Review of minibinder variants against a YbhB/YbcL family protein

Target, a YbhB/YbcL family Raf kinase inhibitor-like protein: MIPDDSGDRRSGLTLRSPAFDKGRPIPRKHGYTTDNVSPPLEISGVPADAASVALVMDDPDAMKPAGKIWDHWVVWNIDPETTDIAAGEVPAGATEGANDYGERGYGGPNPPDGEHTYRFVLYALDTTLDLGVGATKADLKKAISGHVLAETQLTGTYAP

Starting design, a helical minibinder of 66 residues: DRERARRLLREIAEALGVSEAEAVYRIFNVSQALKEALKREDVGEEEKRIARRIIRAIRDFFRNFF

A model of the two together, with the target as the first chain:
């Protein structure tokens, strides 16, 4: 079973969306071939000693059709006091990296072979990151190693 | 469109003798290698323009999937 978005043993860090409940369908407007607009997100429980927040959206179900997890959205240096991220926006000061479509920023779901489950993974970090624009999920994951104070995820589904 | 992209992917996979998933992975790696080439000082402007065109074509292909 995919874990829900409740916090792990060490934090109350929570990520949710007003647009869909955990494990439920992501609205069509957030799809790659529709409006391609990032969904709105709500953050709570960021540790007081966090220096920044990072967010990754990816698709593990793409392993079958693509041979890899497909990275849809990579964002870092989100202000740790951020509680809301509006649809289609990123907080001032935050940086978007490269997604696997080869674009910077958000690239929405477009699964080729049926319904996929997408992960929005949130990291509270004890540092800010000095990554160049166009950094990938792999670059982010390497940079945050040893710096993660708390981690949580939200999932949603999207069908063809 | 997705159907044409799917047919092309199947043809590429058949020509390479690999699964469609492996073909996607190889196409993705070509795009990544070209992006690394764009960072190099010793690559000329014309080569960089060609690389950007190929990267864009691969991106347009991937817009039909995932």
């Amino acid at each position: 079973m995919i874990p829900d978005d409740s916090g792990d043993r060490r934090s109350g860090l929570t990520l949710r969306s007003p647009a869909f409940d955990k494990g439920r369908p992501i609205p069509r407007k957030h799809g790659y071939t529709t409006d391609n607009v990032s969904p709105p997100l709500e953050i709570s429980g960021v540790p007081a000693d966090a220096a920044s927040v990072a967010l990754v959206m990816d698709d593990p179900d793409a392993m079958k059709p693509a041979g890899k997890i497909w990275d849809h959205w990579v964002v870092w240096n989100i202000d740790p006091e951020t509680t809301d991220i509006a649809a289609g926006e990123v907080p001032a000061g935050a940086t978007e990296g490269a997604n696997d479509y080869g674009e910077r920023g958000y690239g929405g779901p477009n699964p080729p072979d049926g319904e996929h489950t997408y992960r929005f993974v949130l990291y509270a970090l004890d540092t800010t990151l000095d990554l160049g624009v166009g950094a990938t999920k792999a670059d982010l994951k390497k940079a945050i190693s040893g710096h993660v104070l708390a981690e949580t995820q939200l999932t949603g589904t999207y069908a063809p | 469109d997705r159907e044409r992209a799917r047919r092309l992917l199947r043809e590429i996979a058949e020509a390479l003798g690999v699964s469609e998933a492996e073909a996607v992975y190889r196409i993705f790696n070509v795009s990544q290698a070209l992006k690394e080439a764009l960072k190099r000082e010793d690559v000329g402007e014309e080569e960089k323009r060609i690389a950007r065109r190929i990267i864009r074509a691969i991106r347009d292909f991937f817009r039909n999937f995932f």

The site consists mostly of target loops, including P65 to K68, D100 to E103 and P109 to D113, together with strand residues such as W70 and H72. From the binder's second helix, A21, V24, Y25 and F28 lie along the first of these loops. Binder F28, F62 and the terminal F66 meet target W70, while binder F65 and F66 rest against target P112. Binder R2 hydrogen bonds to target N110 and P111, and binder R63 forms a salt bridge with target E103.

All structures and changes in binding here come from prediction, not experiment. Each variant is made from and compared with the parent sequence, meaning the best design so far.

1. F66W is predicted to weaken binding greatly. In the parent sequence, F66 sits among target P65, A66, W70 and P112, and its backbone hydrogen bonds to target H72, Y101 and N110. The variant cannot be placed reliably on the target, so it is only an inference that the larger ring fits poorly in these surroundings.

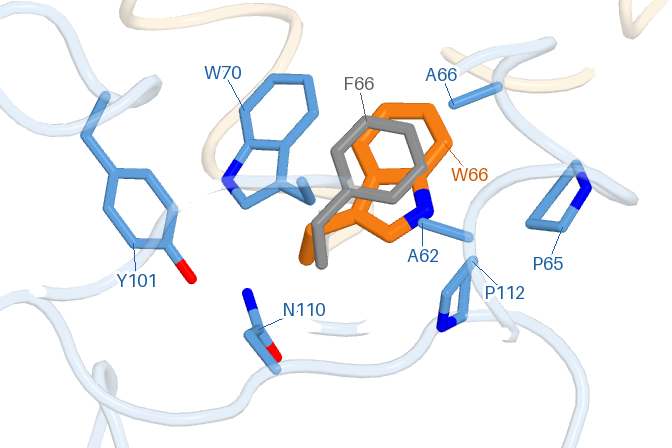
Binder edit F66W, with the old side chain in gray, the new one in orange and target residues, including P65, W70 and P112, in blue. Throughout, dashed lines are the polar contacts of just the one model drawn; the text goes by what most predictions agree on, which may be fewer bonds.

2. V24F ranks about the same, and the parent sequence stays. Phenylalanine keeps valine's contact with target A66 and also reaches W70. Binder F66 gains target A62 and H116, while binder R59 loses target E103. There appears to be room for a ring here, though the added packing brings no clear benefit.

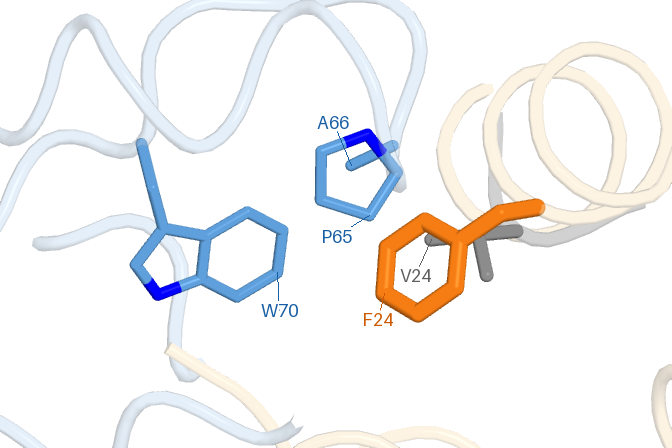
Binder edit V24F beside target P65, A66 and W70.

3. With F66T, the modelled interaction gets much weaker, and no dependable binding pose emerges. Threonine is short and partly polar, so it probably cannot cover the nonpolar target surface that phenylalanine spans from P65 to P112.

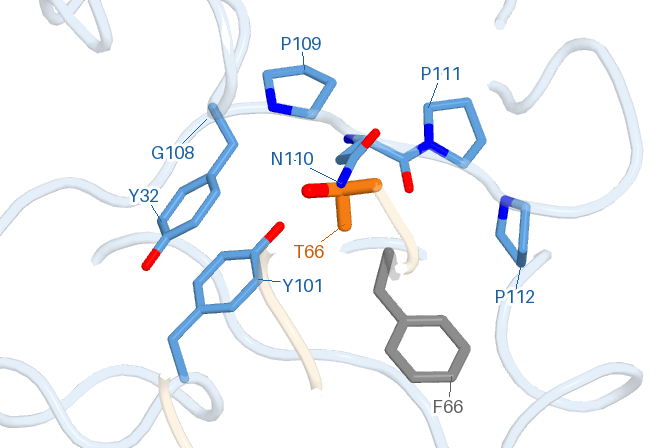
Binder edit F66T, laid onto the parent's pose, near target Y101, N110 and P112.

4. A21S with F66Y ranks far worse. Both original residues touch target P65 and A66, and each edit adds a hydroxyl that may be costly to bury there. The variant's placement is uncertain, and neither edit can be blamed separately.

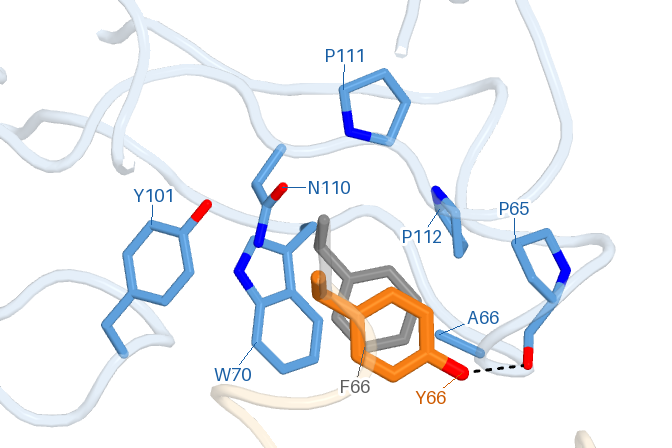
Binder edit F66Y among target P65, A66, W70 and P112.

5. F28D is expected to hurt binding badly. F28 lies against target K68, W70 and D100, whereas the variant has no trustworthy pose. Aspartate removes the ring and could bring a negative charge close to target D100, which plausibly outweighs any attraction to K68.

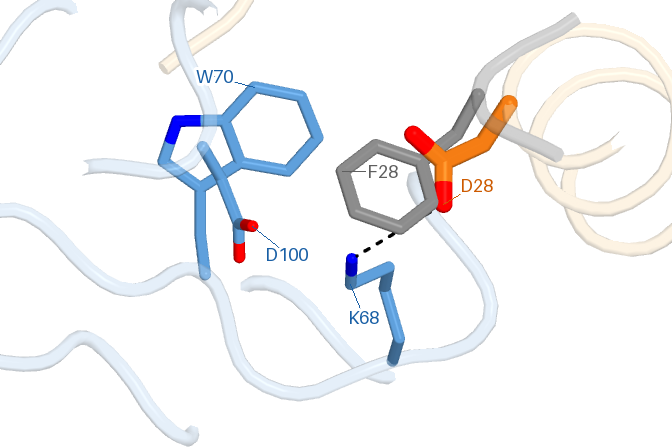
Binder edit F28D with target K68, W70 and D100.

6. F65W ranks worse. F65 rests on target P112, a favorable pairing of an aromatic face with a proline ring. Tryptophan can pair this way too, so its bulk may be the problem, but the modelled complex is too uncertain to tell.

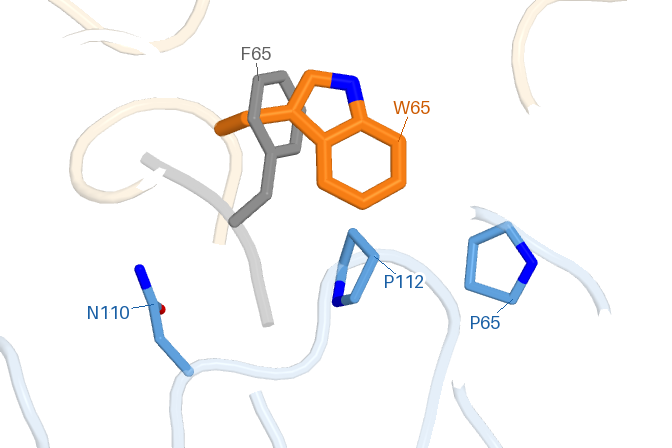
Binder edit F65W, superimposed on the parent's pose, with target P65, N110 and P112.

7. Y25D is predicted to weaken binding. Tyrosine lies against target K68, and although aspartate might seem a natural partner for lysine, the variant finds no reliable pose. The useful contact may be with the hydrocarbon part of the lysine more than with its charge.

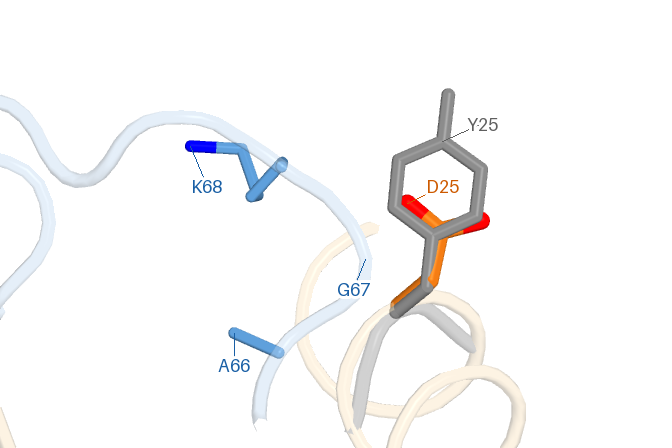
Binder edit Y25D next to target A66, G67 and K68.

8. K35R ranks better and is carried forward. Lysine only grazes target G102, whereas arginine settles against it and hydrogen bonds to its backbone. Glycine leaves the backbone accessible, and arginine's longer reach and flat array of hydrogen bond donors probably suit that surface.

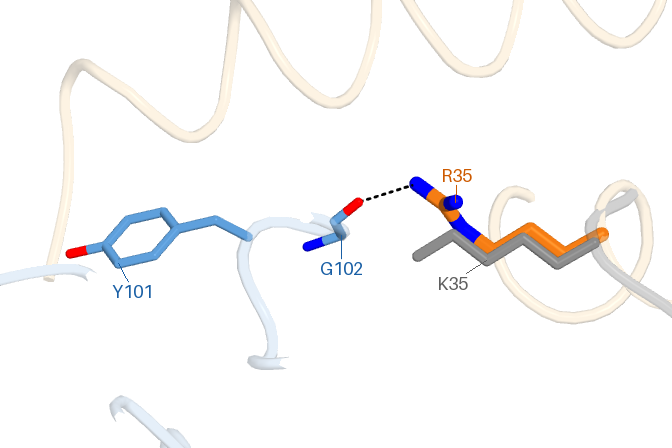
Binder edit K35R near target Y101 and G102.

9. Y25L makes the modelled interaction stronger and joins K35R in the parent sequence. Leucine lies against target K68 just as tyrosine does, so the contacts do not explain the gain. A compact nonpolar side chain that favors helices may simply sit better here.

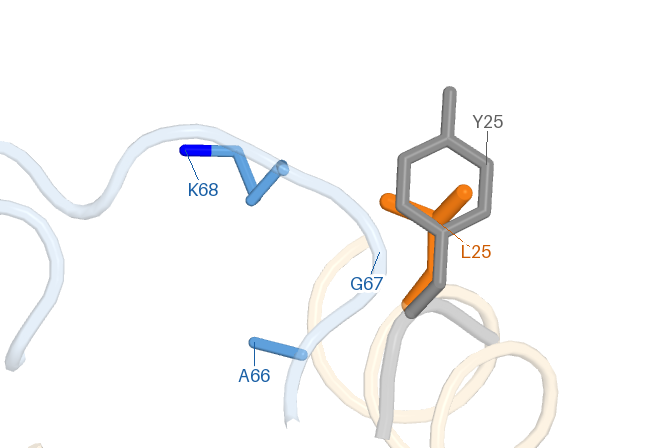
Binder edit Y25L alongside target A66, G67 and K68.

10. E20F with F62V is predicted to weaken binding sharply. In the parent sequence, E20 only brushes target P65 and F62 leans on target W70, while the variant has no well-defined pose. Shortening the side chain that meets W70 is a plausible cause, but the effect of E20F cannot be separated from it.

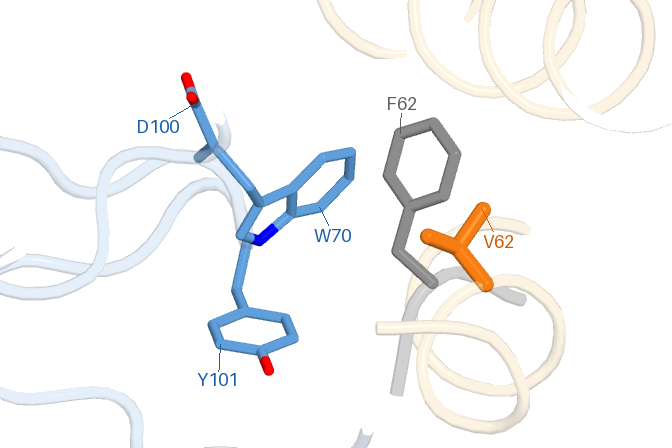
Binder edit F62V with target W70, D100 and Y101.

11. F66W, now in the presence of R35 and L25, ranks worse. Tryptophan keeps phenylalanine's packing and its backbone hydrogen bonds, here to target H72, N110 and Y118, and adds target A62. Binder R2 gains target P112, but binder F28 loses target W70. The larger ring may therefore be accommodated at the expense of neighboring packing.

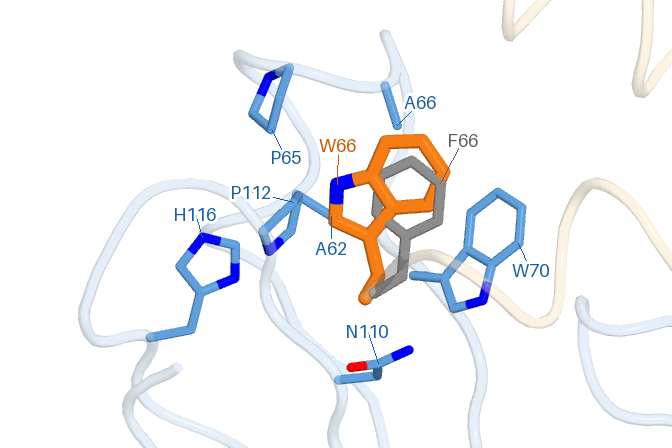
Binder edit F66W among target A62, W70, P112 and H116.

12. F66D is expected to hurt binding severely. The packing of F66 against target P65, A66, W70 and P112 gives way to a complex that cannot be modelled with confidence. As with threonine, a small polar side chain seems unsuited to this patch, and burying a charge would add to the cost.

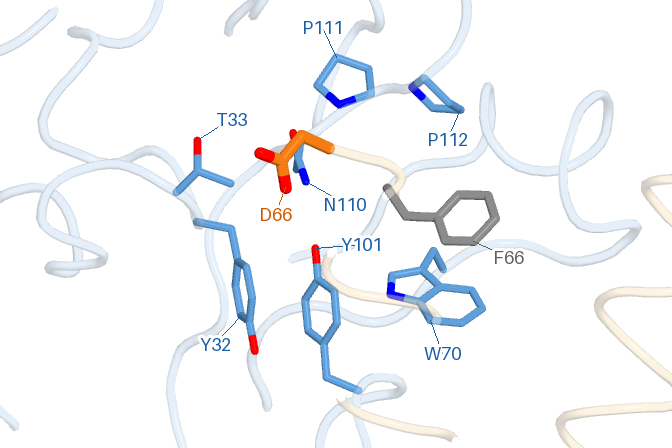
Binder edit F66D, overlaid on the parent's pose, near target W70, Y101, N110 and P112.

13. With R2Q, the modelled interaction gets weaker. Arginine hydrogen bonds to the target's N110 side chain and to the backbone of N110 and P111, while the shorter glutamine scarcely reaches N110. Losing these bonds probably explains the decline, despite a new contact between binder R59 and target G102.

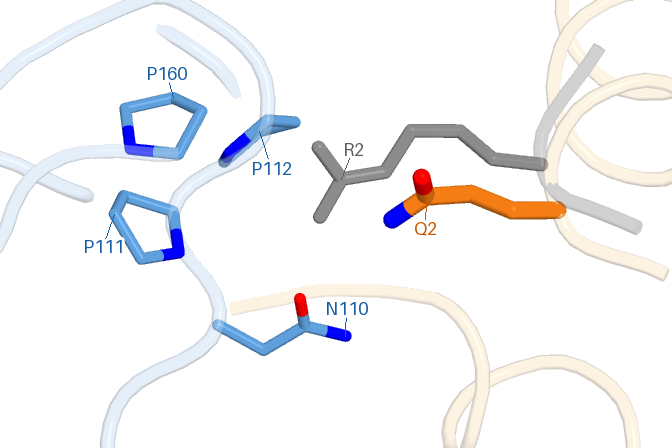
Binder edit R2Q beside target N110, P111, P112 and P160.

14. F62W leaves predicted binding essentially unchanged and is not kept. Tryptophan retains target W70 and adds Y101, which also gains a hydrogen bond from the backbone of binder F66. However, binder R63 loses its hydrogen bond to target Y32 and its salt bridge with E103, and binder A21 loses target A66. The gains and losses may cancel.

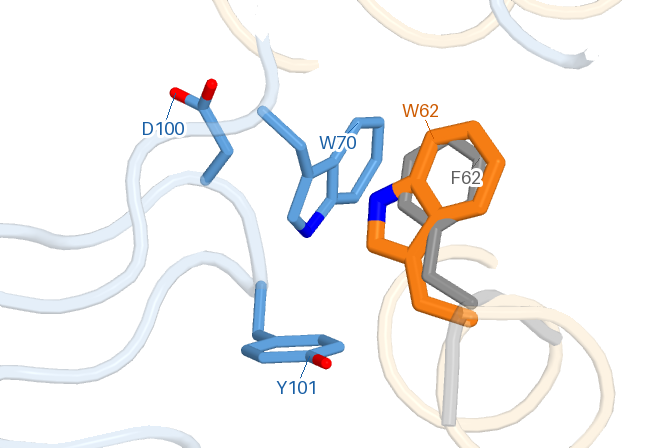
Binder edit F62W next to target W70, D100 and Y101.

15. L25T ranks about level, so the parent sequence keeps leucine. Threonine trades packing against target K68 for a hydrogen bond to the backbone of target A66. This suggests that a neutral polar residue is acceptable here when it finds a partner.

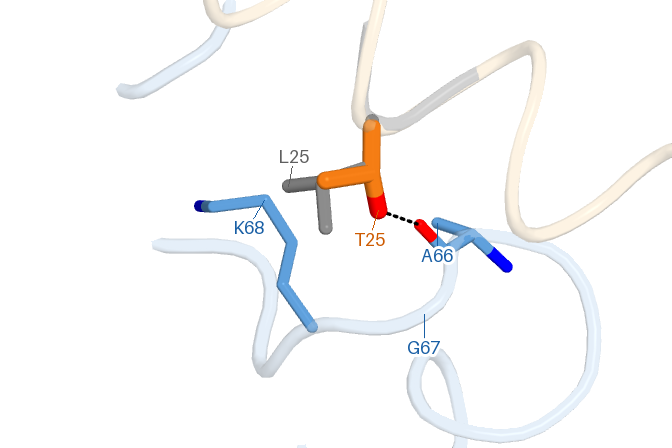
Binder edit L25T near target A66, G67 and K68.

16. V24F with F66W is predicted to strengthen binding, and both edits are kept. F24 adds target W70 to its contact with A66, and W66 adds target A62 and H116 while retaining the contacts of F66. Binder R2 and R6 gain packing on target P112, although R2 loses its bonds to the target backbone and binder A21 loses target A66. F66W alone ranks worse on this same parent, and V24F alone is neutral on the starting design, so the edits appear to cooperate. Perhaps F24 supports the packing around target W70, which this time stays in contact with binder F28.

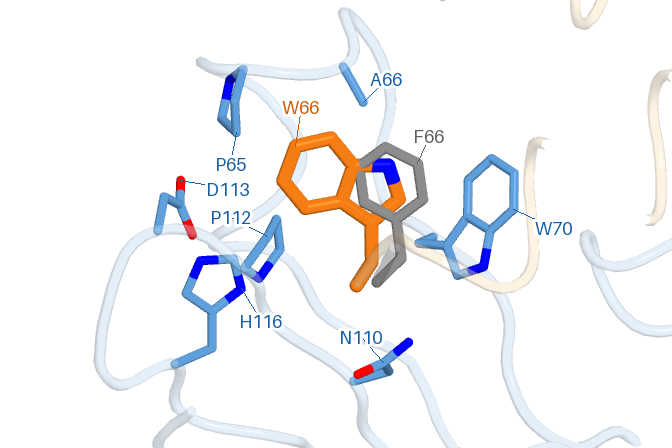
Binder edit F66W with target P65, A66, W70, P112 and H116.

The best design carries V24F, Y25L, K35R and F66W. It ranks far better than the starting design, and its interface is predicted with confidence.

Final sequence: DRERARRLLREIAEALGVSEAEAFLRIFNVSQALREALKREDVGEEEKRIARRIIRAIRDFFRNFW

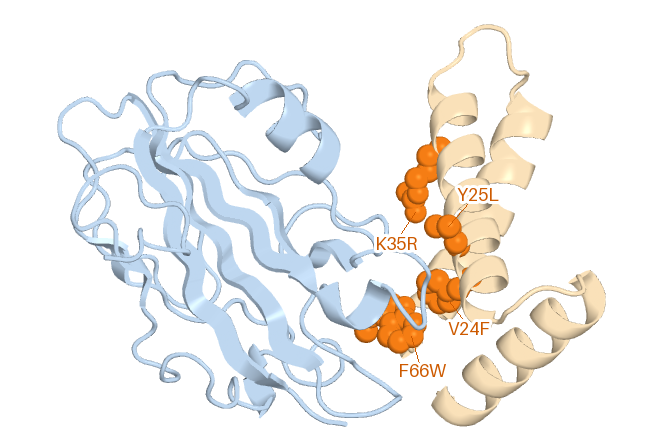
The whole final complex, with the target in pale blue, the binder in pale orange and the side chains that differ from the start as orange spheres.

The predictions favor a binder that covers target W70 and the nearby P65, A66 and P112 with aromatic side chains. Binder position 66 is central, combining ring packing with backbone hydrogen bonds. Phenylalanine serves there, and tryptophan is favored only together with F24. Phenylalanine also suits binder positions 28, 62 and 65, with tryptophan tolerated at 62. At binder position 25, leucine is preferred to tyrosine, and threonine does about as well as leucine.

Around this core, the predictions favor arginine at binder position 2, facing target N110, and at 35, facing target G102. Binder R63 also bonds to target Y32 and E103, though no variant tests it. The models argue against small polar or charged residues at binder position 66, aspartate at 25 or 28, tryptophan at 65 and glutamine at 2. A21S with F66Y and E20F with F62V are disfavored as pairs, and their separate effects are unknown.